The surface this binder covered on its target, an MSMEG_0570 family protein from an unclassified Picosynechococcus, took in strands, helices and loops, including both ends of the chain. The binder was a 79-residue minibinder. All structures were models, and every verdict on binding came from computation rather than experiment.

Target: MPAVTFDIVWPDGSQDQFYSPSTVVHDYFQAGQYYGLTDFVHRSQTALTLASKRVEQRYGRPCSLALKQLQYIEQKANKFTDQPKAQVRILADDTEFD

Starting binder: SRRRRRLFRLFRRQMGNRGVDDEELARFLMRQYERFRRNGGRDVEEVFENIRRRLRRYGAEEAAEDFLLLIIPFVDFDQ

Backbone model:
């Protein structure tokens, strides 16, 4: 159940780091793809809720960072609701491995 | 390393969610991660108590488990 991080690009060009405590997020997002804003929020809700449940199952408590991130995603997405074709891009690669 | 930078940012984000902005706390948490990683996760109780004790300085002792939960999956990711 390793942690996954990647960057996303919002419709205004700003970037954020997306964090998941579980690789389950790979079932919902593909690197390099664009997702419509509503679709991105729904996928985030599903993926982060499931990831938090996996943490709770293994360690006895939900992942507060993942759930707080979901709140942030929902709040930021509201900034773009007047743009029906707004998209969020999943950046394909981090170009450096440790 | 990039993985360490990402974890460091996550510590800062979780601290900020609780109103704490202290780079020394984030560096302390990185040291706890490194200790936990080197010991193969065998010292979880000691790491937890170290984090709890440090967080008391900020009135945030109750968040100790949340920070531990950031550390654990990053050790799994390294393996």
């Amino acid at each position: 159940m390793p942690a996954v991080t990647f960057d996303i690009v919002w419709p205004d060009g700003s970037q954020d780091q997306f964090y998941s405590p579980s690789t389950v997020v790979h079932d919902y997002f593909q690197a390099g793809q664009y997702y419509g804003l509503t679709d991105f929020v729904h996928r985030s809700q599903t993926a982060l809720t499931l990831a938090s449940k996996r943490v709770e199952q293994r360690y006895g408590r939900p992942c507060s960072l993942a759930l707080k991130q979901l709140q942030y995603i929902e709040q930021k997405a509201n900034k773009f609701t007047d743009q029906p074709k707004a998209q969020v891009r999943i950046l394909a690669d981090d170009t450096e491995f440790d | 390393s990039r993985r360490r930078r990402r974890l460091f940012r996550l510590f800062r984000r979780q601290m900020g969610n609780r109103g704490v902005d202290d780079e020394e706390l984030a560096r302390f948490l990185m040291r706890q991660y490194e200790r936990f990683r080197r010991n193969g996760g065998r010292d979880v109780e000691e790491v937890f108590e170290n984090i709890r004790r440090r967080l008391r300085r900020y009135g945030a002792e109750e968040a100790a488990e949340d920070f531990l939960l950031l550390i654990i999956p990053f050790v799994d990711f390294d393996q």

The starting binder had no reliable placement on the target. Each trial altered the working design, meaning the best so far, and substituted residues are always the binder's.

The first trial put Ile72 to Phe, in helix 4, and gave a weaker predicted binder. Neither version docked convincingly, so no contacts could explain the difference.

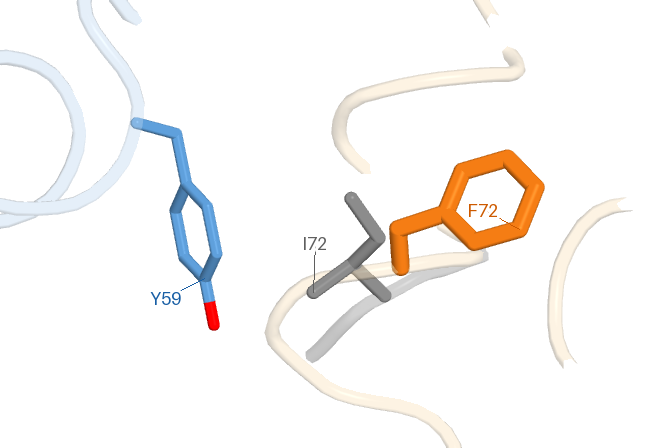
Ile72 to Phe near target Tyr59, with the old side chain gray, the new one orange and target residues blue. Dashes in these pictures mark polar contacts in a single prediction; a bond that most other predictions lack is treated as absent in the text.

Leu69 to Ser with Phe77 to Pro seemed, in the model, to bind more strongly, and became the working design. A credible pose appeared. Ser69, in helix 4, hydrogen-bonded to target Ser64 and, through its backbone, to Tyr19, while resting against Cys63 and Leu65. Pro77, in the tail, lay on target Met1 and Pro2. A small hydroxyl probably suited the polar groups around position 69, though the two substitutions shared the credit.

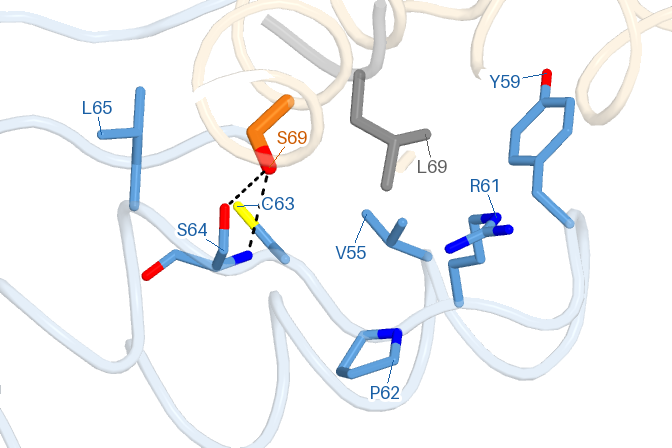
Leu69 to Ser beside target Cys63, Ser64 and Leu65.

Checked in silico, Gln14 to Val with Phe74 to Val looked like a downgrade. Position 14, in helix 1, only grazed target Leu65 either way. Phe74 had rested on target Ala3 and Phe97, whereas Val74 met Met1 through Ala3, Pro21 and Ser22 in a shifted pose. Binder Pro73 lost target Ala3 and Pro21, so the new contacts may merely have displaced useful ones.

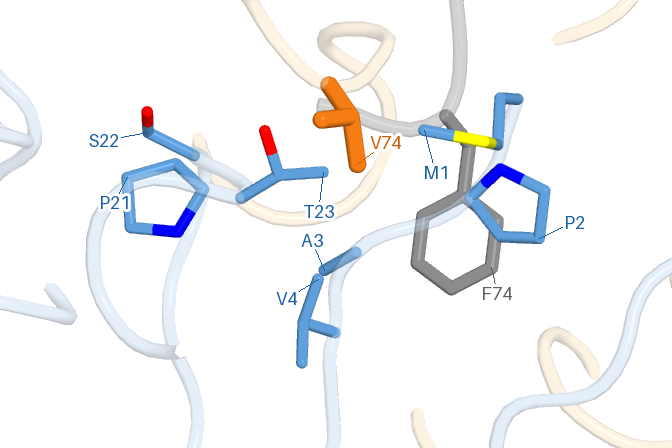
Phe74 to Val near target Met1, Pro2 and Ala3, with the old binder laid onto the new pose.

With Pro73 to Phe, the predicted hold loosened. The ring kept target Ala3 and Pro21 and reached Tyr19, but binder Ser69 and Leu70 both lost Tyr19. Bulk here plausibly pushed helix 4 off its seat.

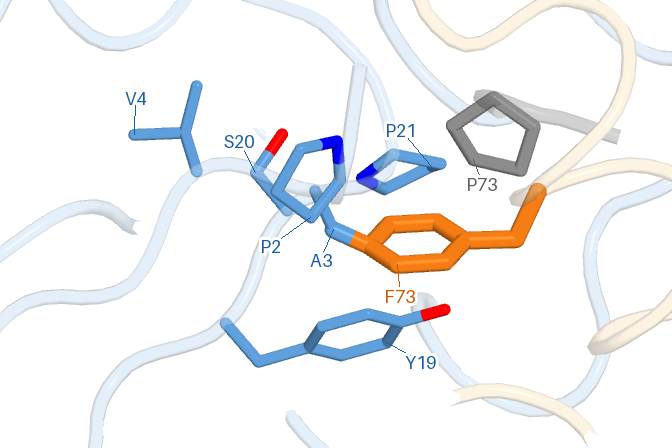
Pro73 to Phe among target Ala3, Tyr19 and Pro21.

Ser1 to Glu with Pro77 to Tyr was computed to disfavor complex formation. Ser1 had hydrogen-bonded to target Asp98, while Glu1 found no lasting partner, perhaps because the acids repelled. Tyr77 kept target Pro2 but gave up Met1.

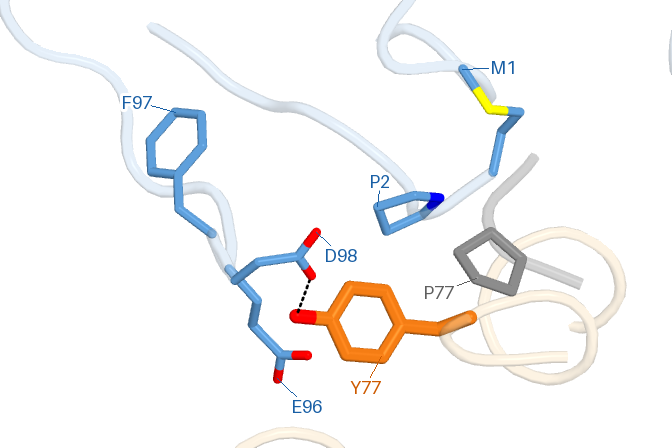
Pro77 to Tyr near target Met1 and Pro2.

The Ser69 to Phe variant was predicted to be the weaker binder. The serine had hydrogen-bonded to target Ser64, and without it the pose became uncertain. Since leucine here had also lacked a dependable pose, the site probably wanted something small and polar.

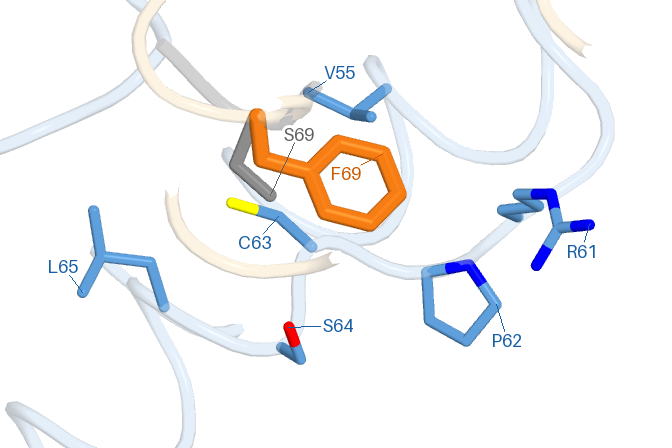
Ser69 to Phe near target Cys63, Ser64 and Leu65.

Ile72 to Gln, Pro73 to Trp and Asp76 to Glu together appeared to bind far less strongly in the model, and no trustworthy pose remained. Ile72 had covered target Val55 and Tyr59, Pro73 had sat on Ala3 and Pro21, and Asp76 had paired with Arg58 and hydrogen-bonded to Tyr59. Lost hydrophobic cover, crowding or a longer acid could each have contributed.

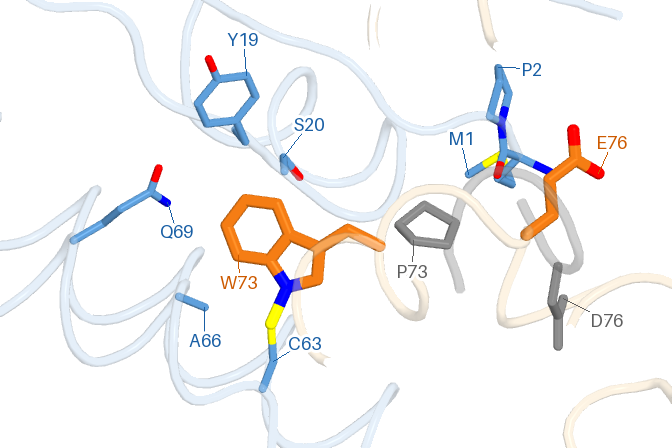
Pro73 to Trp and Asp76 to Glu, with target Met1, Pro2, Tyr19 and Cys63.

In silico, Gln79 to Asn looked like a wash and was not kept. The binder's terminal glutamine had leaned on target Arg58, and the shorter amide held nothing consistently. That contact had apparently been worth little.

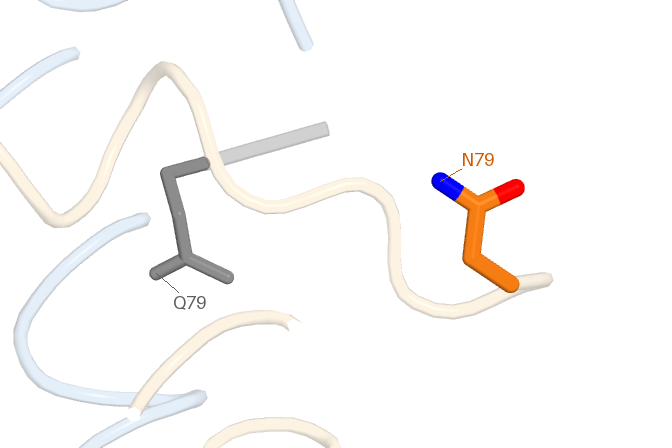
Gln79 to Asn, with the old binder laid onto the new pose and no target residue close enough to draw.

With Arg3 to Asp and Gln79 to Ile, the predicted hold tightened greatly, and both were carried forward. Position 3, in helix 1, moved from target Asp98 to Pro2. Ile79 nestled against target Arg54, Val55 and Arg58, with a backbone hydrogen bond to Ser22. Valine and the aliphatic stems of arginines make a reasonable seat for a hydrophobic side chain, although Ile79 was not tested apart from Asp3.

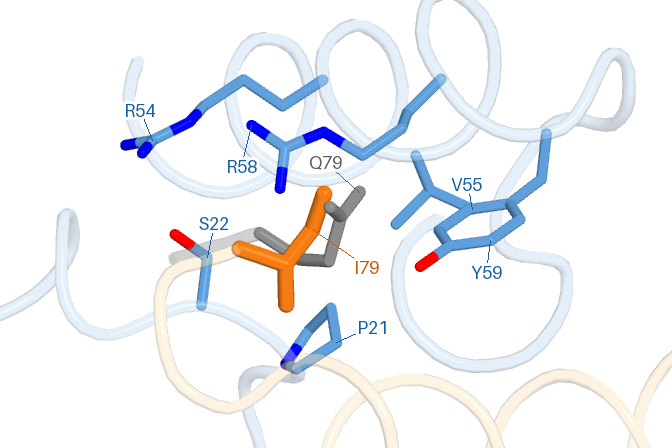
Gln79 to Ile against target Ser22, Arg54, Val55 and Arg58.

Phe48 to Leu, in helix 3, was computed to favor complex formation and joined the working design. Both side chains lay against target Arg61. Meanwhile binder Val44 left target Tyr59, and binder Arg52 approached the like-charged Arg61, so the contacts did not explain the gain.

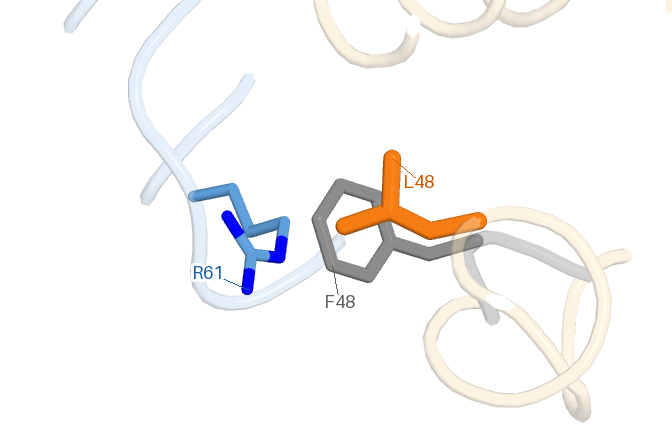
Phe48 to Leu beside target Arg61.

A variant combining Ile72 to Phe, Pro73 to Gly and Val75 to Ser was the stronger predicted binder and became the working design. Ile72 had by then touched only target Tyr59, whereas Phe72 spanned Val55, Tyr59 and Arg61. Gly73 traded proline's packing for a backbone-to-backbone hydrogen bond with target Ala3, perhaps helped by its small size and free amide hydrogen. Ser75 just brushed target Tyr59, where valine had made no lasting contact. Phe72 alone had hurt the starting binder, so either its value depended on context or its companions supplied the gain.

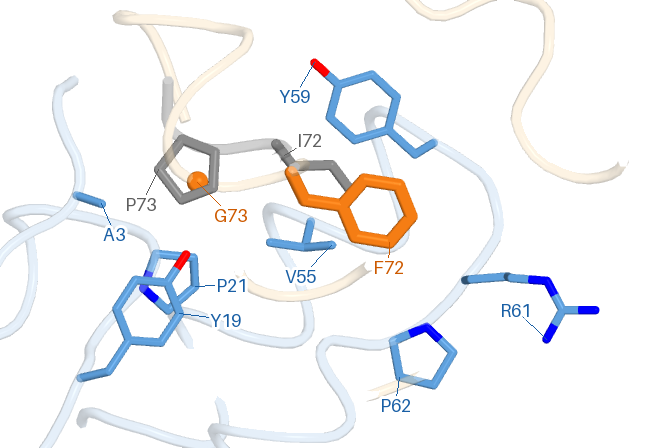
Pro73 to Gly and Ile72 to Phe, with target Ala3, Val55, Tyr59 and Arg61.

Glu65 to Asp with Ile79 to Met seemed, by prediction, to bind about as strongly, and neither was adopted. Asp65, in helix 4, preserved the salt bridge to target Arg61, and Met79 covered the same target residues as isoleucine. Keeping the charge and hydrophobic character was apparently enough.

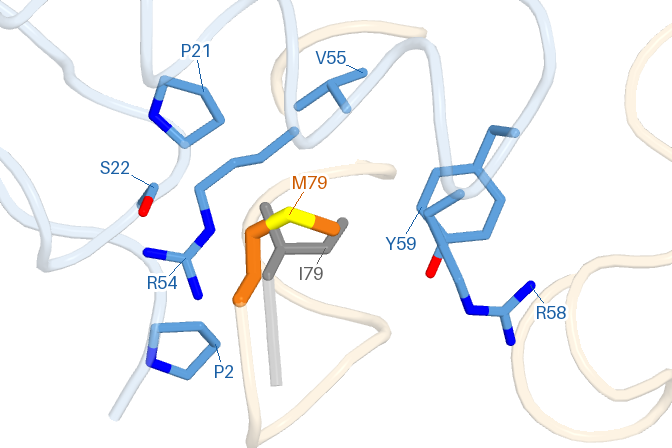
Ile79 to Met against target Ser22, Arg54, Val55, Arg58 and Tyr59.

Run in silico, Leu10 to Ile, Leu48 to Met and Phe74 to Trp looked like a large downgrade. Position 10, in helix 1, kept target Tyr19 but swapped Thr5 for Gln17, and Met48 stayed on Arg61. Trp74 only skimmed the target's first residues, where phenylalanine had sat on Ala3. Binder Arg6 also lost its hydrogen bond to Ala3, suggesting a disturbed fit along that edge.

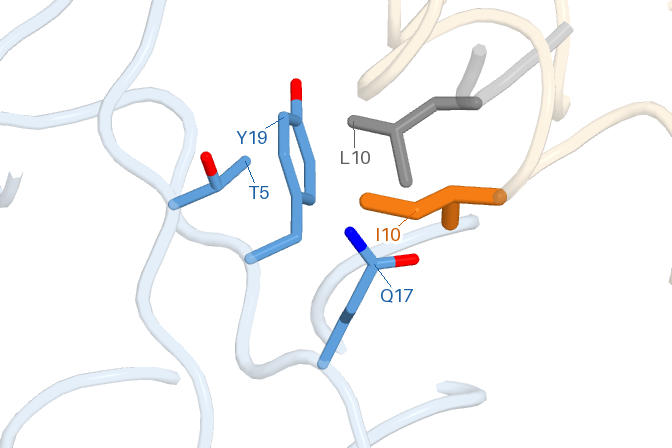
Leu10 to Ile near target Thr5, Gln17 and Tyr19, with the old binder laid onto the new pose.

With Gln14 to Trp, Gly40 to Gln and Gly73 to Tyr, the modelled hold loosened sharply. Trp14 leaned more fully on target Leu65, and loop position 40 kept its backbone bond to Arg58. Tyr73 touched a broad area, including target Tyr19, Pro21 and Phe97, but forfeited the backbone bond to Ala3. The blame could not be divided, yet every aromatic tried at 73 had come with a predicted loss.

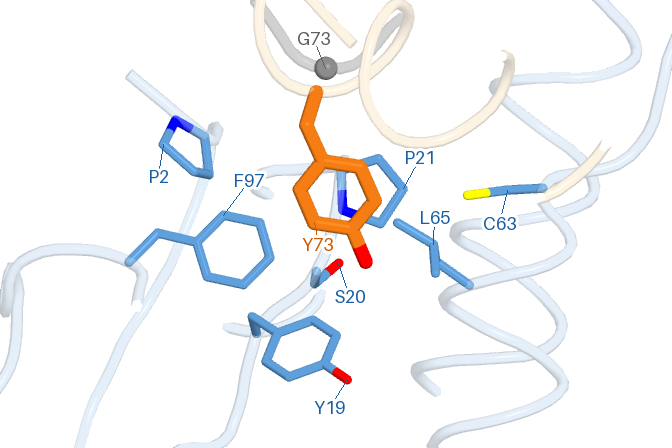
Gly73 to Tyr among target Pro2, Tyr19, Pro21 and Phe97.

Glu45 to Met, Leu70 to Val and Pro77 to Leu were computed to disfavor the complex heavily. Met45, in helix 3, reduced a salt bridge with target Arg61 to simple packing. The shorter Val70 made a backbone bond to target Tyr19 but no longer packed against it or Leu65. Leu77 abandoned target Met1 for Arg58. Any of these losses could have mattered.

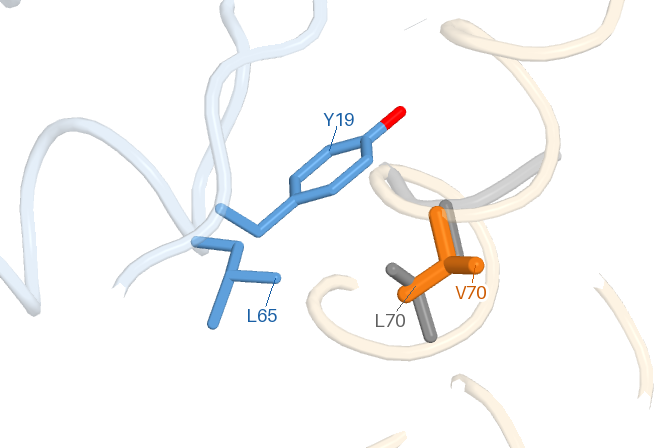
Leu70 to Val near target Tyr19 and Leu65.

The variant with Val44 to Ala, Phe74 to Trp and Asp76 to Glu was a much weaker predicted binder. Ala44, in helix 3, scarcely reached target Tyr59, which valine had covered. Trp74 moved from target Ala3 to Met1, while Glu76 retained the Arg58 salt bridge. As in the earlier Trp74 variant, binder Arg6 lost target Ala3 and binder Arg13 lost Gln17, hinting that the larger ring fitted poorly.

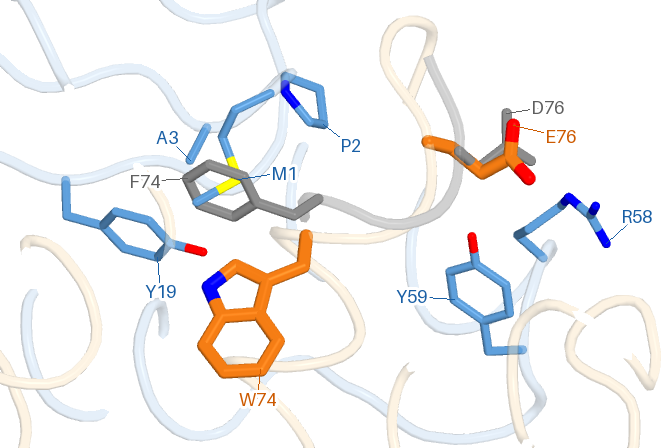
Asp76 to Glu and Phe74 to Trp, with target Met1, Ala3, Arg58 and Tyr59.

The best design overall carried Asp3, Leu48, Ser69, Phe72, Gly73, Ser75, Pro77 and Ile79. It had a confidently modelled interface and was predicted to bind far better than the start.

Its sequence: SRDRRRLFRLFRRQMGNRGVDDEELARFLMRQYERFRRNGGRDVEEVLENIRRRLRRYGAEEAAEDFLSLIFGFSDPDI

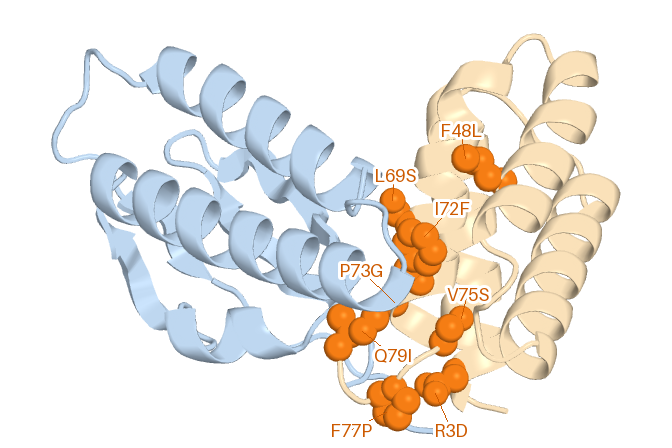
The whole final complex, with the target pale blue, the binder pale orange and side chains that differ from the start as orange spheres.

For this target, the predictions favored a closely seated helix 4, with a small polar residue at binder position 69 beside target Ser64 and glycine at 73 against the Ala3 backbone. They favored hydrophobic side chains around it: Phe72 and Ile79 or Met79 on target Val55 and Tyr59, Leu10 and Leu70 on Tyr19, Phe74 on Ala3, Pro77 on Met1, Val44 on Tyr59 and Leu48 on Arg61. Binder acids at 45, 65, 66 and 76 met target Arg61, Lys68 and Arg58. Many of these preferences came from combined substitutions or the final model alone. The clearest things to avoid were large rings at 69 and 73, with weaker evidence against tryptophan at 74, trimming 44 or 70, and removing the charge at 45.